A glutamine in a loop of calmodulin, the calcium-sensing protein, here from Anaeramoeba flamelloides, lies beside a patch of helical phenylalanines and methionines. The starting antibody Fv covers both features. All structures and effects described here are computed, with predicted complexes judged at their interface, and none is measured.

Target: MSTGPTDEELKKAFDLIDTDGNGTLDETEIKKLFAQFGQELTDEEYKQMMSEVDTDGNGVIDFDEFKRMFRD

Starting design: VH: EVQLQQSGTVLARPGASVKMSCKASGYTFRHYFTHWVKQRPGQGLEWIGTIILVFSYISYNQKFKGKAKLTAVTSASTAYMEVSSLTNEDSAVYYCTRNYPLTLIGMDYWGQGTSVTVSS VL: DVLMTQTPLSLPVSLGDQASISCRSSQSLVNSDGINLLEWYLQKPGQSPKLLIYKGSNRYSGVPDRFSGSGSGTDFTLKISRVEAEDLGVYYCFQSFKGLTFGGGTKLEIK

The predicted pose of the binder on its target:
């Protein structure tokens, strides 16, 4: 039974990525996350990722969506 | 315990393709980047590409675009790499390794490697 | 492309010696948060690489304190204060600032 990271760990990670502190992760912040791992996320890759994770269709990732990405 | 178990040694002919596997255990496979790394005999390490399923994301070193193809099966916790149009230059040990995208710790666990020999 | 240059290519030592390995990058590896995206790996003969140092100077879990990483920007050093037999092998630096690039390796061997 895998539980993945805790809510506290996810909140810490989310807050670090959310550099402007507005409670959501936008395209710029997601691309910065990938850049820290040497990964250049293209606009098409970002759009594909969002089509699978942005369940409310608002164009950003909120903390609830972020948690769901790391849940079973 | 974290483990990446790779498929066995491959002897292949020039022009063929090989598909190798990397089975993850002891962690939630889809949450981690899985990288593939090439090491030719007596030489250093070269990044091939990266896959992470939680982001629906795959990237390649430009040198390996069209040469390597990365896939994965989440339910089996297994990453795959196919290397096509084999030549002697593709004879190498191929490693899979992981890193966690929520920390900057690095590639903390590696598979044992898959040796590929392309004989003419 | 970020080029990673390691020196020396081969470093013969006696057990108990201090060893120093240099890694130089063609551009700064410091990200916008001031973190050096530089790691060190050891590959012992016949084994997979193992992580030693991340963020330039942080020891990975279980790595002995005789290993220390230092430097910033483009110049990085790995030091081993007292070389033991288990430390022999090839050391690689690695960057993730832009793409993923390993250095060419430094072989630590008994003279």
């Amino acid at each position: 039974m895998s539980t993945g990271p805790t809510d506290e760990e996810l909140k810490k990670a989310f807050d670090l990525i959310d550099t402007d502190g507005n409670g959501t992760l936008d395209e710029t912040e997601i691309k910065k996350l990938f850049a820290q791992f040497g990964q250049e996320l293209t606009d098409e890759e970002y759009k594909q990722m969002m089509s699978e994770v942005d369940t409310d269709g608002n164009g950003v990732i909120d903390f609830d969506e972020f948690k769901r990405m790391f849940r079973d | 315990e974290v483990q990446l178990q790779q498929s066995g040694t491959v002897l292949a002919r020039p022009g063929a393709s090989v598909k190798m596997s990397c089975k993850a255990s002891g962690y939630t496979f889809r949450h981690y980047f899985t990288h593939w790394v090439k090491q030719r005999p007596g030489q250093g390490l070269e990044w091939i590409g990266t896959i992470i399923l939680v982001f629906s994301y795959i990237s390649y070193n430009q040198k390996f675009k069209g040469k390597a193809k990365l896939t994965a099966v989440t339910s089996a916790s297994t990453a795959y790499m196919e290397v096509s149009s084999l030549t002697n230059e593709d004879s190498a040990v191929y490693y899979c390794t992981r890193n966690y995208p929520l920390t900057l710790i690095g590639m903390d666990y590696w598979g044992q490697g898959t040796s590929v020999t392309v004989s003419s | 492309d970020v080029l990673m240059t390691q020196t020396p290519l081969s470093l013969p030592v006696s057990l108990g010696d201090q060893a120093s390995i240099s890694c130089r990058s063609s551009q700064s590896l410091v990200n916008s948060d001031g973190i050096n995206l530089l790691e060190w790996y050891l590959q012992k003969p016949g084994q997979s690489p193992k992580l030693l140092i991340y963020k330039g100077s942080n020891r990975y879990s279980g790595v002995p304190d005789r290993f220390s990483g230092s430097g910033s920007g483009t110049d990085f050093t790995l030091k081993i204060s007292r070389v033991e037999a288990e430390d022999l092998g090839v050391y690689y630096c690695f960057q993730s600032f832009k793409g993923l690039t390993f250095g060419g390796g430094t072989k630590l061997e008994i003279k």

Binder residues carry H: or L: for the heavy or light chain and are numbered sequentially along each. Target residues have no prefix.

Trial 1 pairs H:Y100->H in CDR-H3 with L:L100->F in CDR-L3. The tyrosine rests against P5, and the leucine grazes F37 and the loop glutamine, Q39. The pair underperforms the start in silico. The histidine adds a hydrogen bond to the F70 backbone and the phenylalanine meets Q39, but two nonpolar contacts with Q36 disappear. Neither substitution can be blamed alone.

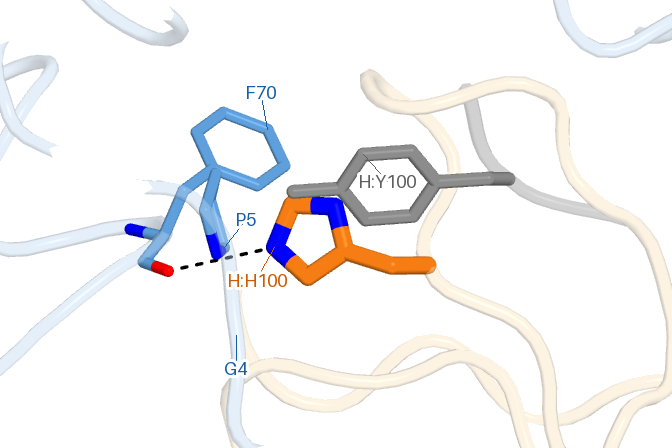
H:Y100->H beside G4, P5 and F70, with the old side chain gray, the new one orange and the target blue. Throughout, dashed lines are the polar contacts of just the one model drawn; some don't hold up in repeat predictions, and the text doesn't count them.

Trial 2 makes H:T50->N in CDR-H2, where threonine lies against Q39 and hydrogen-bonds to it. Predicted binding is weaker. Asparagine hardly reaches Q39, suggesting that the position of the threonine hydroxyl matters more than polarity alone.

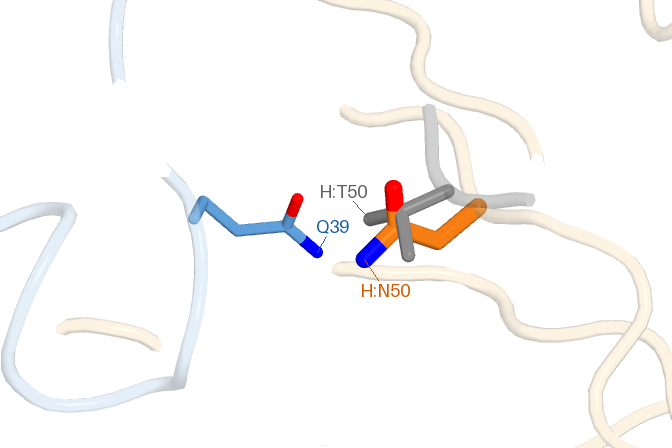
H:T50->N near Q39.

Trial 3, H:N99->M, replaces a CDR-H3 asparagine that just brushes F37. It underperforms in silico. The methionine cannot be placed reliably, so crowding by the longer side chain is only a guess.

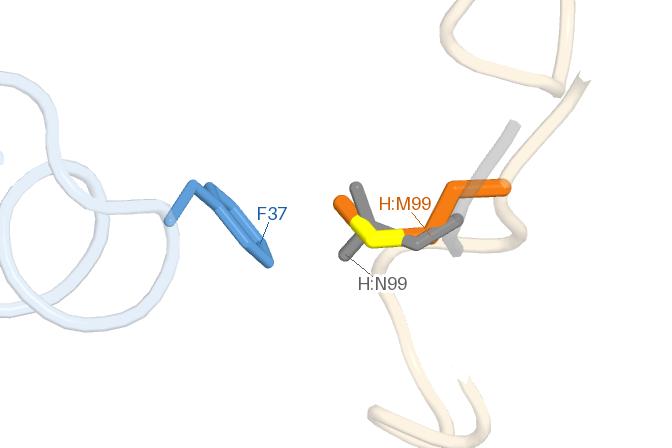
H:N99->M near F37.

Trial 4 tests L:L100->P, at the leucine that skims F37 and Q39. Predicted binding is far weaker. The modelled geometry is uncertain, but proline may distort CDR-L3, where neighboring L:G99 makes a backbone hydrogen bond with G38.

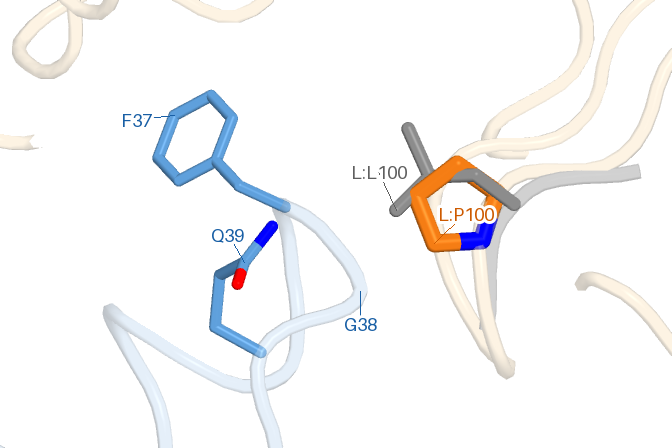
L:L100->P with F37, G38 and Q39.

Trial 5 introduces H:L104->P in CDR-H3, where leucine contacts Q36 and F37. It outperforms the start in silico and becomes the running best. Proline keeps only the Q36 contact, while H:I52 reaches F34, H:H31 reaches P5 and H:Y100 hydrogen-bonds to E9. With the gains lying elsewhere, the ring may help by setting the shape of the loop.

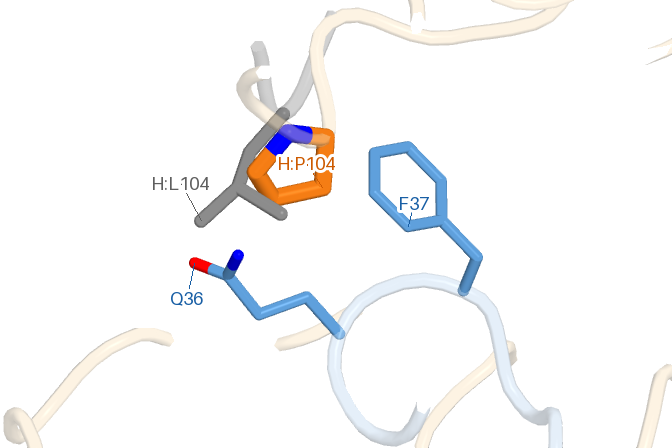
H:L104->P with Q36 and F37.

Trial 6 combines H:S59->Q and H:N99->F. The CDR-H2 serine hydrogen-bonds to Q39, and the asparagine now sits against F37. Predicted binding is much weaker than for the running best. The glutamine touches Q39 but bonds to the E40 backbone instead, the phenylalanine stays on F37, and H:T50 loses Q39 entirely. Disruption around Q39 is a plausible cause, though the two effects cannot be separated.

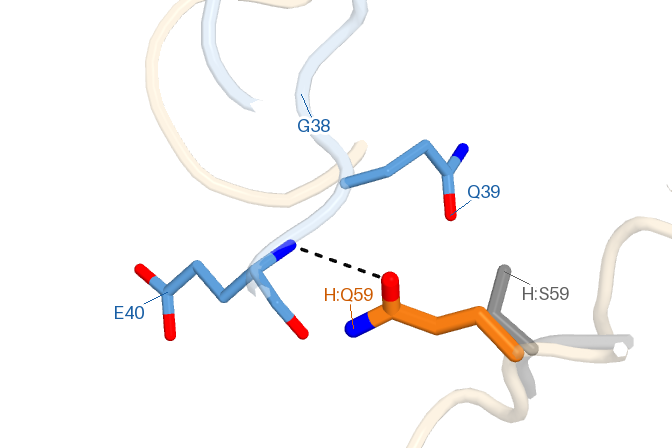
H:S59->Q with G38, Q39 and E40.

Trial 7 is L:L100->W, with the leucine now lying against G38. The design underperforms in silico. Tryptophan covers F37 and Q39, and H:Y57 gains a hydrogen bond to Q39, but H:T50 again loses its hold there. The large ring probably displaces a useful contact to make its own.

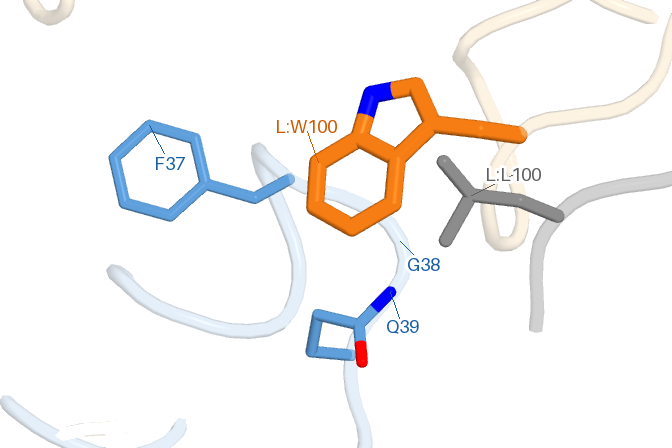
L:L100->W with F37, G38 and Q39.

Trial 8 makes H:P101->I, at a CDR-H3 proline touching F70. Predicted binding is stronger, and the substitution is carried forward. Isoleucine spans L33, F34 and F70, while H:F33 gains contacts with F34 and Q39. A branched aliphatic side chain seems to fill this hydrophobic patch better than the compact proline ring.

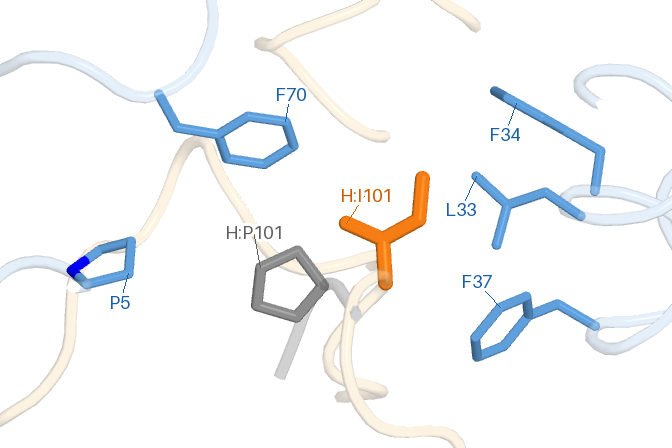
H:P101->I among P5, L33, F34, F37 and F70.

Trial 9 joins H:T28->I in CDR-H1 to H:V54->L in CDR-H2. The threonine only grazes G4 and D72, and the valine lies on M69 and F70. Together they outperform the running best in silico, and both are kept. The isoleucine settles against T3 and G4, and the leucine retains the valine's partners. Extra buried nonpolar surface may explain the gain, but either position could supply it.

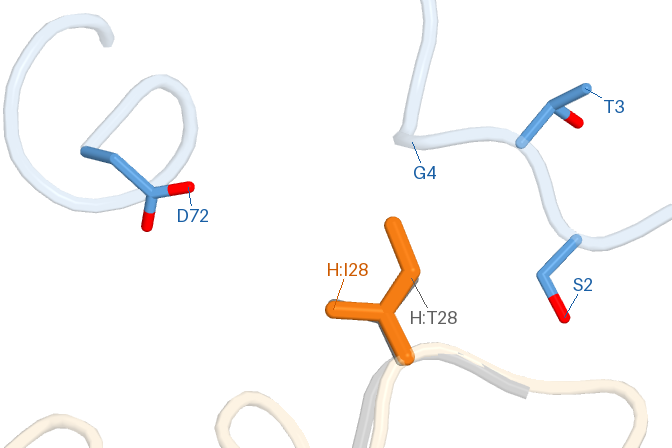
H:T28->I with S2, T3, G4 and D72.

Trial 10 tries L:S96->T in CDR-L3. The serine touches F37 and hydrogen-bonds to the backbones of Q36 and G38. Predicted binding is about the same, so serine stays. Threonine preserves all three interactions, as might be expected with the hydroxyl retained, although the L:G99 bond to G38 is lost.

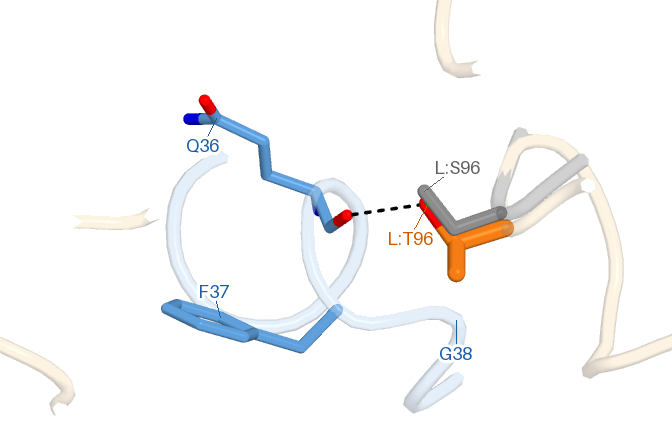
L:S96->T with Q36, F37 and G38.

Trial 11, H:L54->I, alters the leucine resting on M69 and F70. The two designs are roughly level in silico, and leucine remains. Isoleucine meets the same residues, so this surface appears indifferent to where the side chain branches.

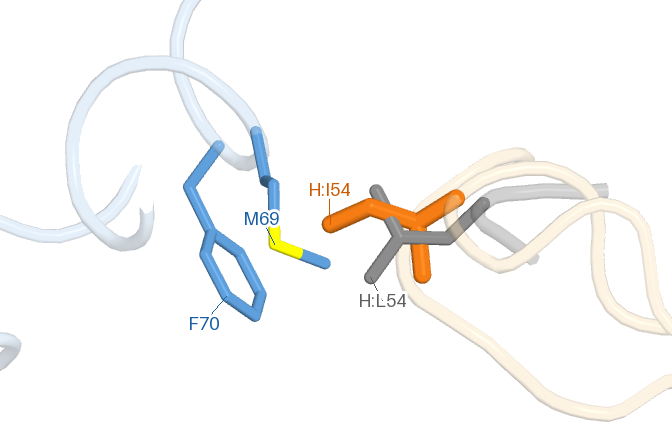
H:L54->I with M69 and F70.

Trial 12 applies H:N99->S to the asparagine against F37. Predicted binding hardly moves, and the running best stands. Serine also contacts F37. Given the methionine and phenylalanine designs, this position seems to suit small polar residues.

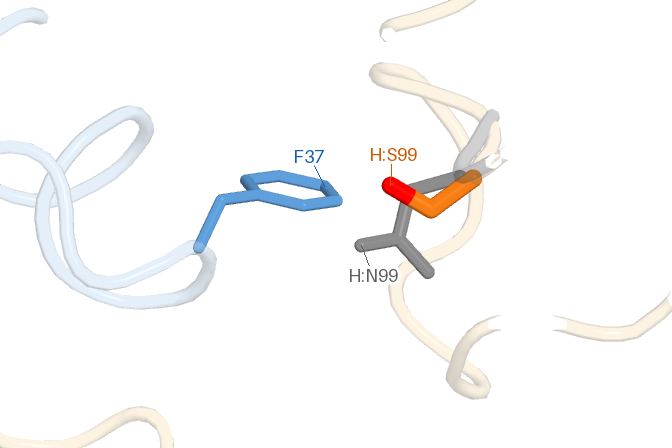
H:N99->S near F37.

Trial 13 makes H:L102->F in CDR-H3, where leucine nestles among P5, A13, F66 and F70. It underperforms by a wide margin in silico. Phenylalanine reaches I17 and L33 but gives up P5, and neighboring H:I101 loses F70. The rigid ring may be too bulky to sit in this pocket without shifting the loop.

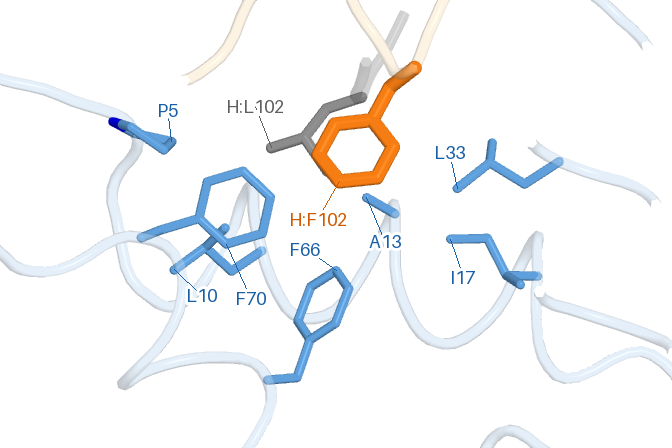
H:L102->F among P5, A13, I17, L33, F66 and F70.

Trial 14, L:N58->I, changes a CDR-L2 residue with no lasting target contact. Predicted binding is essentially unchanged, and the substitution is dropped. Isoleucine likewise finds no steady partner, which probably explains the indifference.

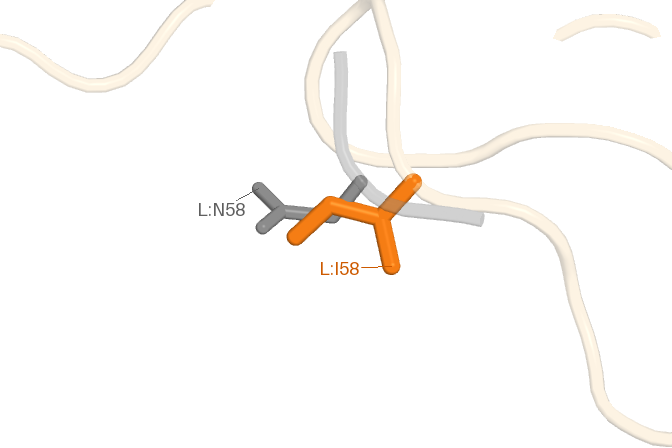
L:N58->I, with no target residue near enough to draw.

Trial 15 makes L:D33->P in CDR-L1, where aspartate forms a salt bridge with K32. The result is about even in silico, and aspartate stays. Proline makes no steady contact, so the bridge seems to add little, perhaps because water competes for its charges.

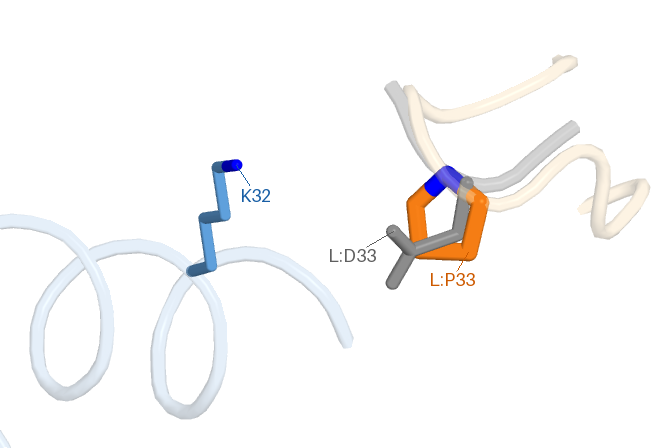
L:D33->P near K32.

The overall best is the design from trial 9, carrying H:T28->I, H:V54->L, H:P101->I and H:L104->P. Its predicted binding is far stronger than that of the start, with moderate confidence in the modelled interface.

Final design: VH: EVQLQQSGTVLARPGASVKMSCKASGYIFRHYFTHWVKQRPGQGLEWIGTIILLFSYISYNQKFKGKAKLTAVTSASTAYMEVSSLTNEDSAVYYCTRNYILTPIGMDYWGQGTSVTVSS VL: DVLMTQTPLSLPVSLGDQASISCRSSQSLVNSDGINLLEWYLQKPGQSPKLLIYKGSNRYSGVPDRFSGSGSGTDFTLKISRVEAEDLGVYYCFQSFKGLTFGGGTKLEIK

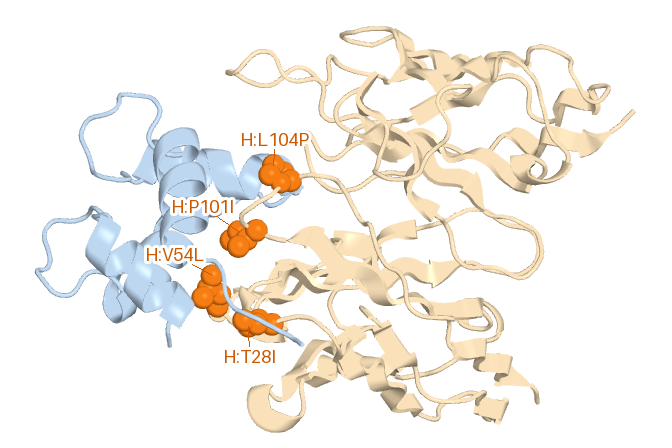
The final complex, with the target pale blue, the binder pale orange and side chains that differ from the start as orange spheres.

On the hydrophobic patch, the predictions favor medium-sized aliphatic side chains: isoleucine at H:101 against L33 and F70, leucine at H:102 among A13, F66 and F70, and leucine or isoleucine at H:54 over M69. Proline is favored over leucine at H:104. Isoleucine at H:28 fits beside T3 and G4, though it was tested only in a pair. The aromatics H:F33, H:F55 and H:Y57 surround F34 in the final model but were never varied.

At the loop, the predictions favor preserving the hydrogen bonds to Q39 from H:T50, H:S59 and H:Y57, a small hydroxyl side chain at L:96, leucine at L:100 and a small polar residue at H:99. They disfavor asparagine at H:50, bulky residues at H:99, phenylalanine at H:102, and proline or a large aromatic at L:100. A side chain that touches more of the target can still weaken predicted binding, apparently by costing its neighbors their contacts.